The aspartyl protease from Nitrosospira poses a problem of mixed chemistry: at the site considered here, a binder must accommodate exposed strand backbone, hydrophobic side chains, charged residues and polar loops, all close together. The variants below derive from an 84-residue minibinder. All structures and effects on binding are computed, not measured.

Target sequence: MNRSFTITTENGLLTSLGTPCHVSHPFNPANGIPECERIEFNACWDTGATKSVITRRVVEALGLKPMKSIRGYLQGVDGGVEKSEAYVINLSLPSKITFHELIVISKSPGDVWWDVLIGMDIISAGKFSVKNVNSNTEWSFSVTPQKGSI

Starting binder sequence: MKTYLIFLLFYSIYEREDKAAVFLQTAAKFVEVKNFKEAKKAAKALVKATKADPAFKNYELSLIEIFDEKYRRLQGFLSEEQLN

Structure prediction before any mutation:
Amino acid sequence: MNRSFTITTENGLLTSLGTPCHVSHPFNPANGIPECERIEFNACWDTGATKSVITRRVVEALGLKPMKSIRGYLQGVDGGVEKSEAYVINLSLPSKITFHELIVISKSPGDVWWDVLIGMDIISAGKFSVKNVNSNTEWSFSVTPQKGSI
Amino acid sequence: MKTYLIFLLFYSIYEREDKAAVFLQTAAKFVEVKNFKEAKKAAKALVKATKADPAFKNYELSLIEIFDEKYRRLQGFLSEEQLN
Repeated sequence: MNRSFTITTENGLLTSLGTPCHVSHPFNPANGIPECERIEFNACWDTGATKSVITRRVVEALGLKPMKSIRGYLQGVDGGVEKSEAYVINLSLPSKITFHELIVISKSPGDVWWDVLIGMDIISAGKFSVKNVNSNTEWSFSVTPQKGSI
Repeated sequence: MKTYLIFLLFYSIYEREDKAAVFLQTAAKFVEVKNFKEAKKAAKALVKATKADPAFKNYELSLIEIFDEKYRRLQGFLSEEQLN
């Protein structure tokens, strides 16, 4: 069955798409669900971002440690980039949608209002829509679970 | 010849209790080819090979990315059809 959320404004168009989210240290539920802190953050949804991003606020709040051995492109230009640019997290979105062991990159310095940037790595896993109707924005995200287990 | 890095992102979505759990799995390959057009052909081949890998059973392709040798993203694609 689908898991989805829809957000509709009543007082104008949105210039950015945001939701709450929760972040924790990574775990695979097949290995049991650890008792770990889940911290609420503000997410910005951005189809223009290829990879999802976390700020230093997320890294510090959870005490995240950078990936020690990274295979592939998430490690920046070879150790010289933003100091271990990649982390692994569990990310929970509205409507009980959770991304497990998600690899994210850390944001370059600078102030932003969001703690987590939701990129195409997440958006492409589901259906995402935005429409502006009657001077209001309606937007949604959904995933459709498949049968079976991992 | 130029070196490209091809990255594939796959997802598996299943329901546990009243939650949707999403898992991501990746595959990557460096290729040396004449140009970006040939890198796209190599990416298409990698997608086919990865879909045949038993470790990716029950995973669906989410994203294809091609990087240059300095790990700068050149282009992303949502399906192998977009590589043509």

Each step is compared with the parent sequence, the best design up to that point. Residues belong to the binder unless marked as the target's.

Step 1, E65N, replaces a third-strand glutamate that rests against target T50. After E65N, the binder is predicted to bind more loosely, and the parent sequence stays. The new residue cannot be placed reliably, so contacts offer no explanation.

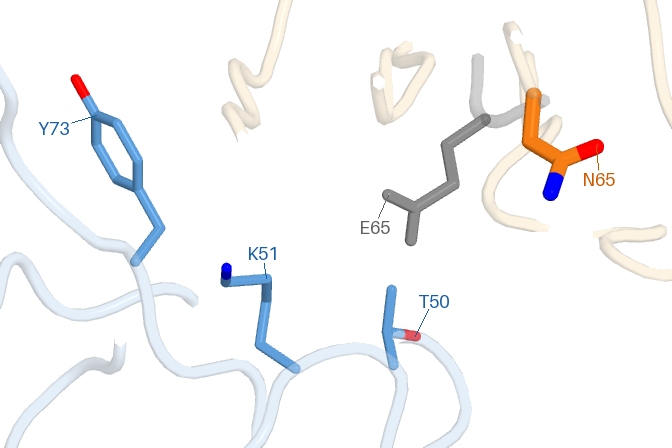
E65N near target T50, K51 and Y73, with the old side chain gray, the new one orange and target residues blue. Here and below, any dashes link polar atoms that lie close in one sampled model; a bond that most other predictions lack is treated as absent in the text.

Step 2, K19E, reverses the charge of a second-strand lysine lying against target K96. Predicted affinity after K19E is greatly improved, and the substitution is carried forward. E19 still touches target K96 and adds hydrogen bonds to target T98 and H100. Relief of repulsion between the two lysines is a plausible cause, with possible help from the new bonds.

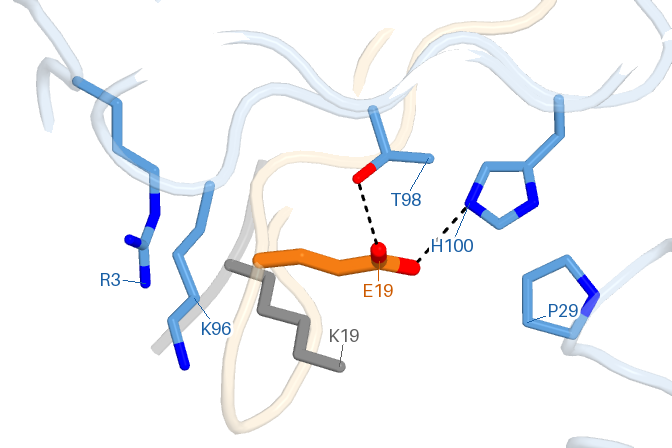
K19E with target R3, P29, K96, T98 and H100.

Step 3, F7M, replaces a first-strand ring that contacts target K51 and Y73. On balance, F7M leaves predicted binding about the same and is not kept. Methionine retains only the contact with target Y73, suggesting that the ring adds little.

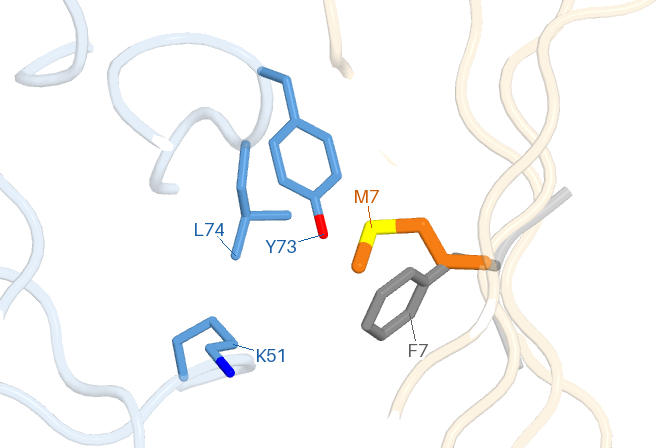
F7M with target K51, Y73 and L74.

Step 4, F7E, puts an acid in place of the same ring beside target K51 and Y73. After F7E, the binder is predicted to bind tighter, and this variant becomes the parent sequence. E7 forms a salt bridge with target K51, while E65 loses its own bridge to that lysine. Charge pairing apparently suits position 7 better than hydrophobic contact does.

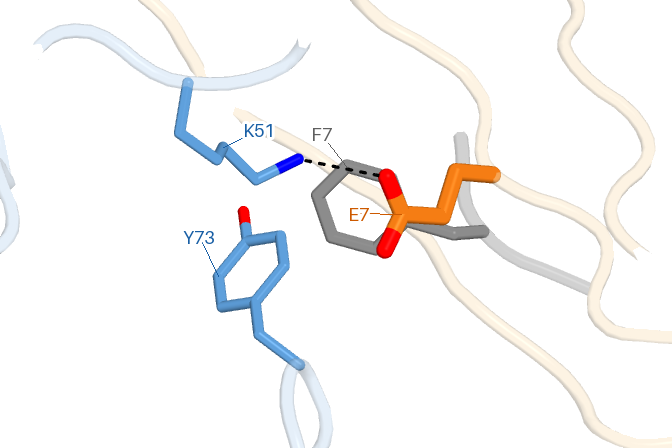
F7E with target K51 and Y73.

Step 5, F23L, alters a second-strand phenylalanine nestled against target N28, P29 and H100. Predicted affinity after F23L is sharply reduced, so F23 stays. Of these partners, leucine reaches only target H100. A broad, flat ring probably spans the gap between the target's loop and strand as a branched aliphatic chain cannot.

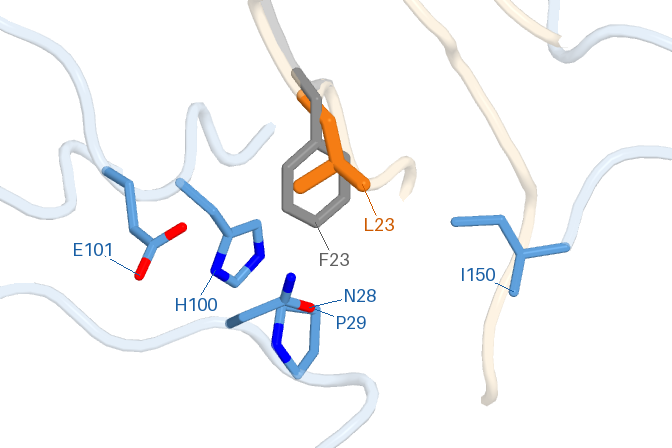
F23L with target N28, P29, H100, E101 and I150.

Step 6, Y71T, shortens a loop residue in contact with target T50. The net prediction for Y71T is essentially unaffected binding, and the parent sequence stands. T71 only grazes target V81, while F77 gains contact with target M120. The tyrosine contact seems either minor or readily offset.

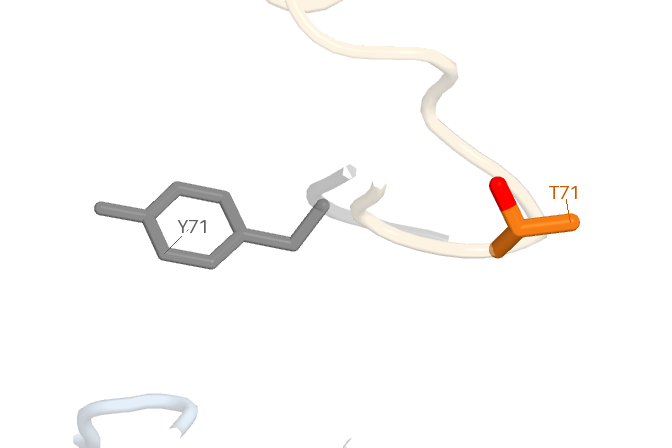
Y71T, with the old binder laid onto the new pose and no target residue close enough to draw.

Step 7, E7K, reverses the charge of the glutamate paired with target K51. After E7K, the binder is expected to bind far more loosely, and E7 is retained. K7 finds no stable partner, and L63 and F67 lose contact with target S124 and T50, respectively. The likely cause is that attraction to target K51 turns into repulsion.

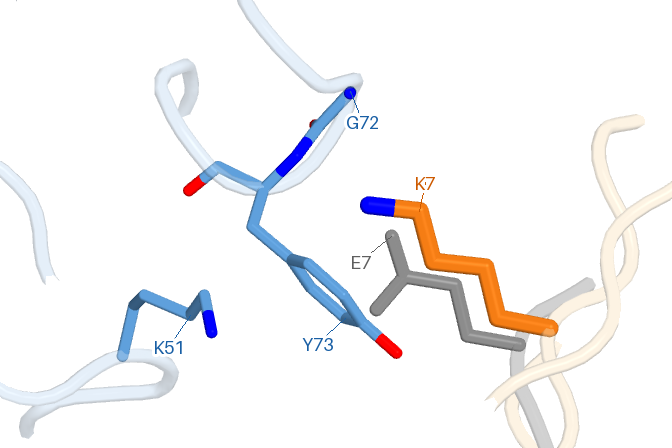
E7K with target K51, G72 and Y73.

Step 8, E7D/F23K, changes both the partner of target K51 and the ring against target N28, P29 and H100. The overall result is much poorer predicted binding, and neither substitution is kept. The shorter D7 loses the salt bridge and merely brushes target Q75, while K23 trades the ring's contacts for a salt bridge with target E101. Either loss could contribute, and this step cannot separate them.

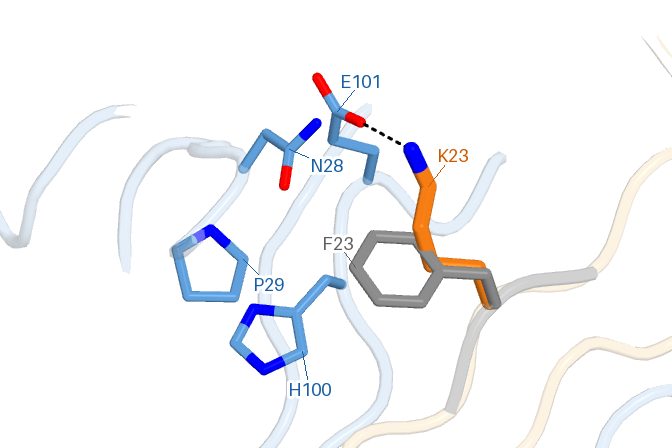
F23K with target N28, P29, H100 and E101.

Step 9, L63I, moves the branch point of a third-strand side chain that leans on target S124. Predicted affinity after L63I is reduced, so leucine stays. I63 scarcely reaches that serine, and F67 loses contact with target T50. Branching nearer the backbone may fit this surface less well.

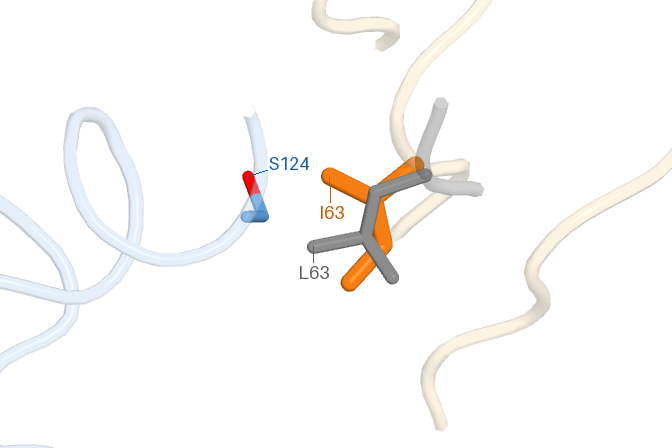
L63I with target S124.

Step 10, V22I, enlarges a second-strand valine that touches target F99 and forms backbone hydrogen bonds with target T98 and H100. After V22I, the binder is predicted to bind about as before, and valine is kept. I22 preserves these interactions and reaches target V143, but I13 loses its contact with that residue. Packing seems to be redistributed without net gain.

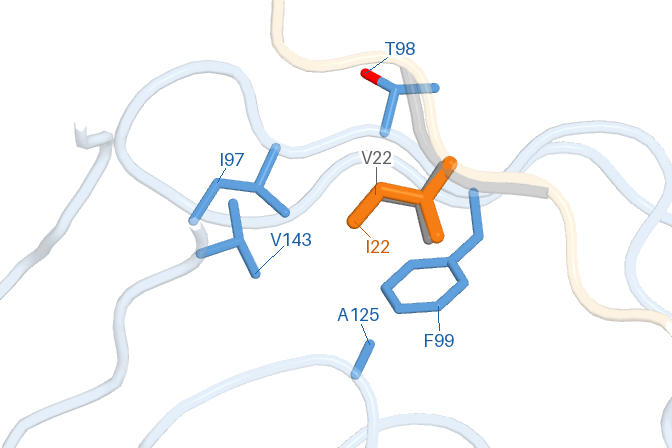
V22I with target I97, T98, F99, A125 and V143.

Step 11, Y11H/R16H, alters two first-strand residues. Y11 lies against target D121, S124 and A125 and has hydrogen bonds to target D121 and Q146, while R16 touches target P29. Predicted affinity after Y11H/R16H is improved, and both substitutions enter the parent sequence. H11 keeps only the contact with target A125. H16 rests on target P29 and I150 and hydrogen-bonds to the proline's backbone, and Y14 gains contacts with target Q146 and G148. Closer engagement of these loops may explain the gain, but neither histidine can be credited alone.

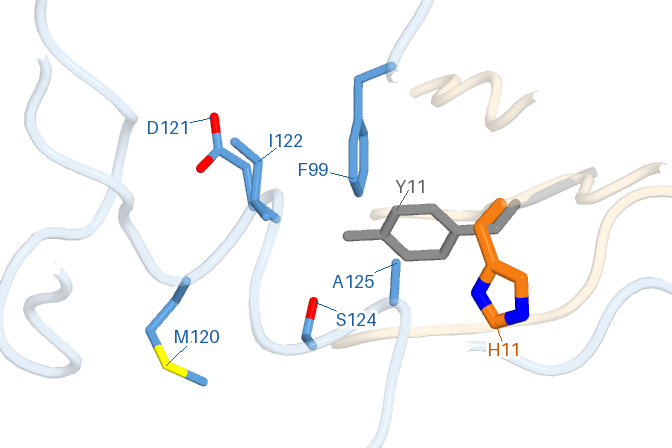
Y11H with target F99, M120, D121, I122, S124 and A125.

Step 12, V22M, lengthens the residue that sits on target F99 and pairs with the backbone of target T98 and H100. The net prediction for V22M is poorer binding, and V22 remains. Methionine keeps the pairing and additionally lies against target I97, T98 and V143, yet Y14 loses its hold on target Q146. The long, flexible chain may disturb the surrounding fit despite touching more of the target.

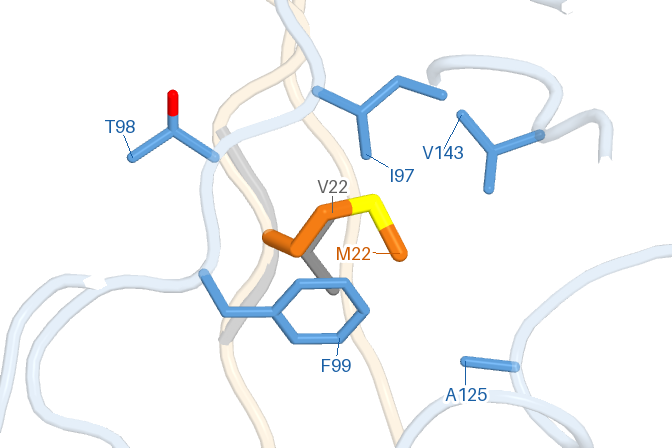
V22M with target I97, T98, F99, A125 and V143.

Step 13, I13Y, replaces a first-strand isoleucine that lies along target V143, T144 and P145 and pairs with the backbone of target Q146. After I13Y, the binder is expected to bind much more loosely, and the substitution is dropped. Tyrosine keeps the packing and hydrogen-bonds to the backbone of target M1, but the backbone pairing is lost, as are the contacts of Y14 with target Q146 and G148. The bulky ring probably displaces the target's C-terminal segment.

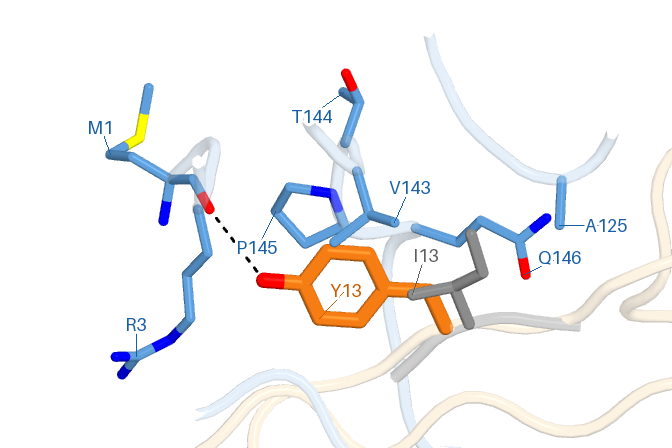
I13Y with target M1, R3, A125, V143, T144, P145 and Q146.

Step 14, E19A/T26L, replaces the glutamate that touches target K96 and bonds to target T98 and H100, along with a second-strand threonine that grazes target Y73. Predicted affinity after E19A/T26L is about unchanged, and the parent sequence stands. A19 touches target K96 without the hydrogen bonds, and L26 only skims target K51. Unless L26 compensates, the gain in step 2 probably owes more to removing lysine than to those bonds.

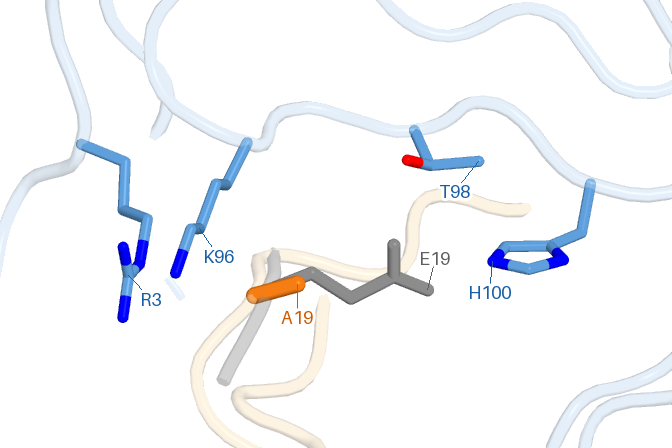
E19A with target R3, K96, T98 and H100.

Step 15, E65D, shortens an acid that now has only marginal contact with target T50. On balance, E65D leaves predicted binding unaffected and is not adopted. D65 makes the same faint contact. Set beside E65N in an earlier parent sequence, this hints that charge matters here more than length.

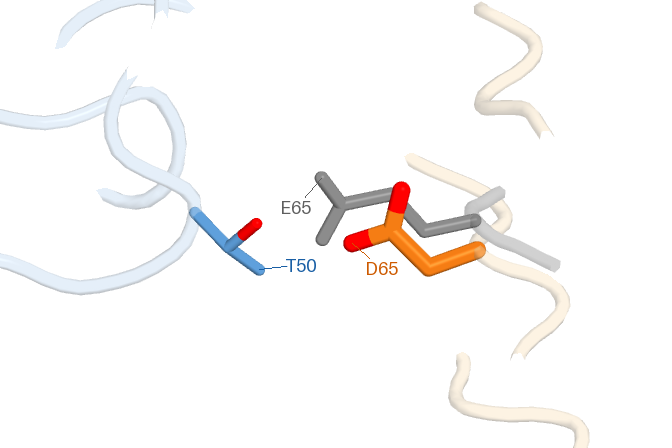
E65D with target T50.

Step 16, F23K alone, replaces the ring that now contacts target N28, P29, H100 and I150. After F23K, the binder is predicted to bind more loosely, and F23 is retained. Lysine lies along target H100 and E101 but misses the loop residues. As with leucine, the loss of the ring's broad contact is the probable cause.

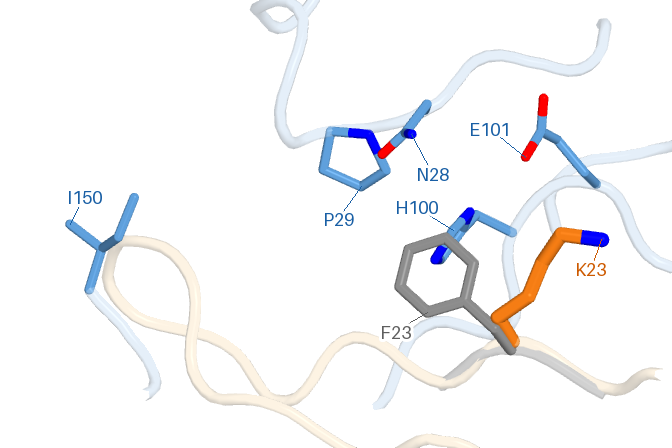
F23K with target N28, P29, H100, E101 and I150.

The best design of the series carries F7E/Y11H/R16H/K19E. It is predicted to bind far better than the starting sequence, and its interface is modelled with confidence.

Final binder sequence: MKTYLIELLFHSIYEHEDEAAVFLQTAAKFVEVKNFKEAKKAAKALVKATKADPAFKNYELSLIEIFDEKYRRLQGFLSEEQLN

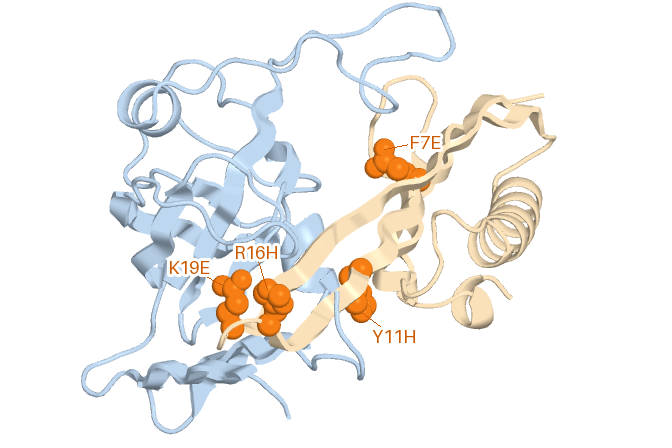
The whole final complex, with the target pale blue, the binder pale orange and the side chains that differ from the start as orange spheres.

The predictions favor a binder whose strands pair with the target backbone: A20 and V22 with target K96, T98 and H100, and I13 with target Q146. Compact, branched side chains suit this core, with isoleucine at position 13 and valine or isoleucine at 22. Position 23 favors phenylalanine, spanning target N28, P29, H100 and I150, and position 63 favors leucine over isoleucine. Histidines at 11 and 16 are favored as a pair.

Around this core, the predictions favor charges compatible with the target's basic residues. That means glutamate at 7 for target K51, and glutamate or possibly a small neutral residue at 19 beside target K96. An acid also appears preferable at 65, whereas position 71 tolerates a smaller side chain. The substitutions to avoid are lysine at 7 or 19, tyrosine at 13, methionine at 22, and leucine or lysine at 23.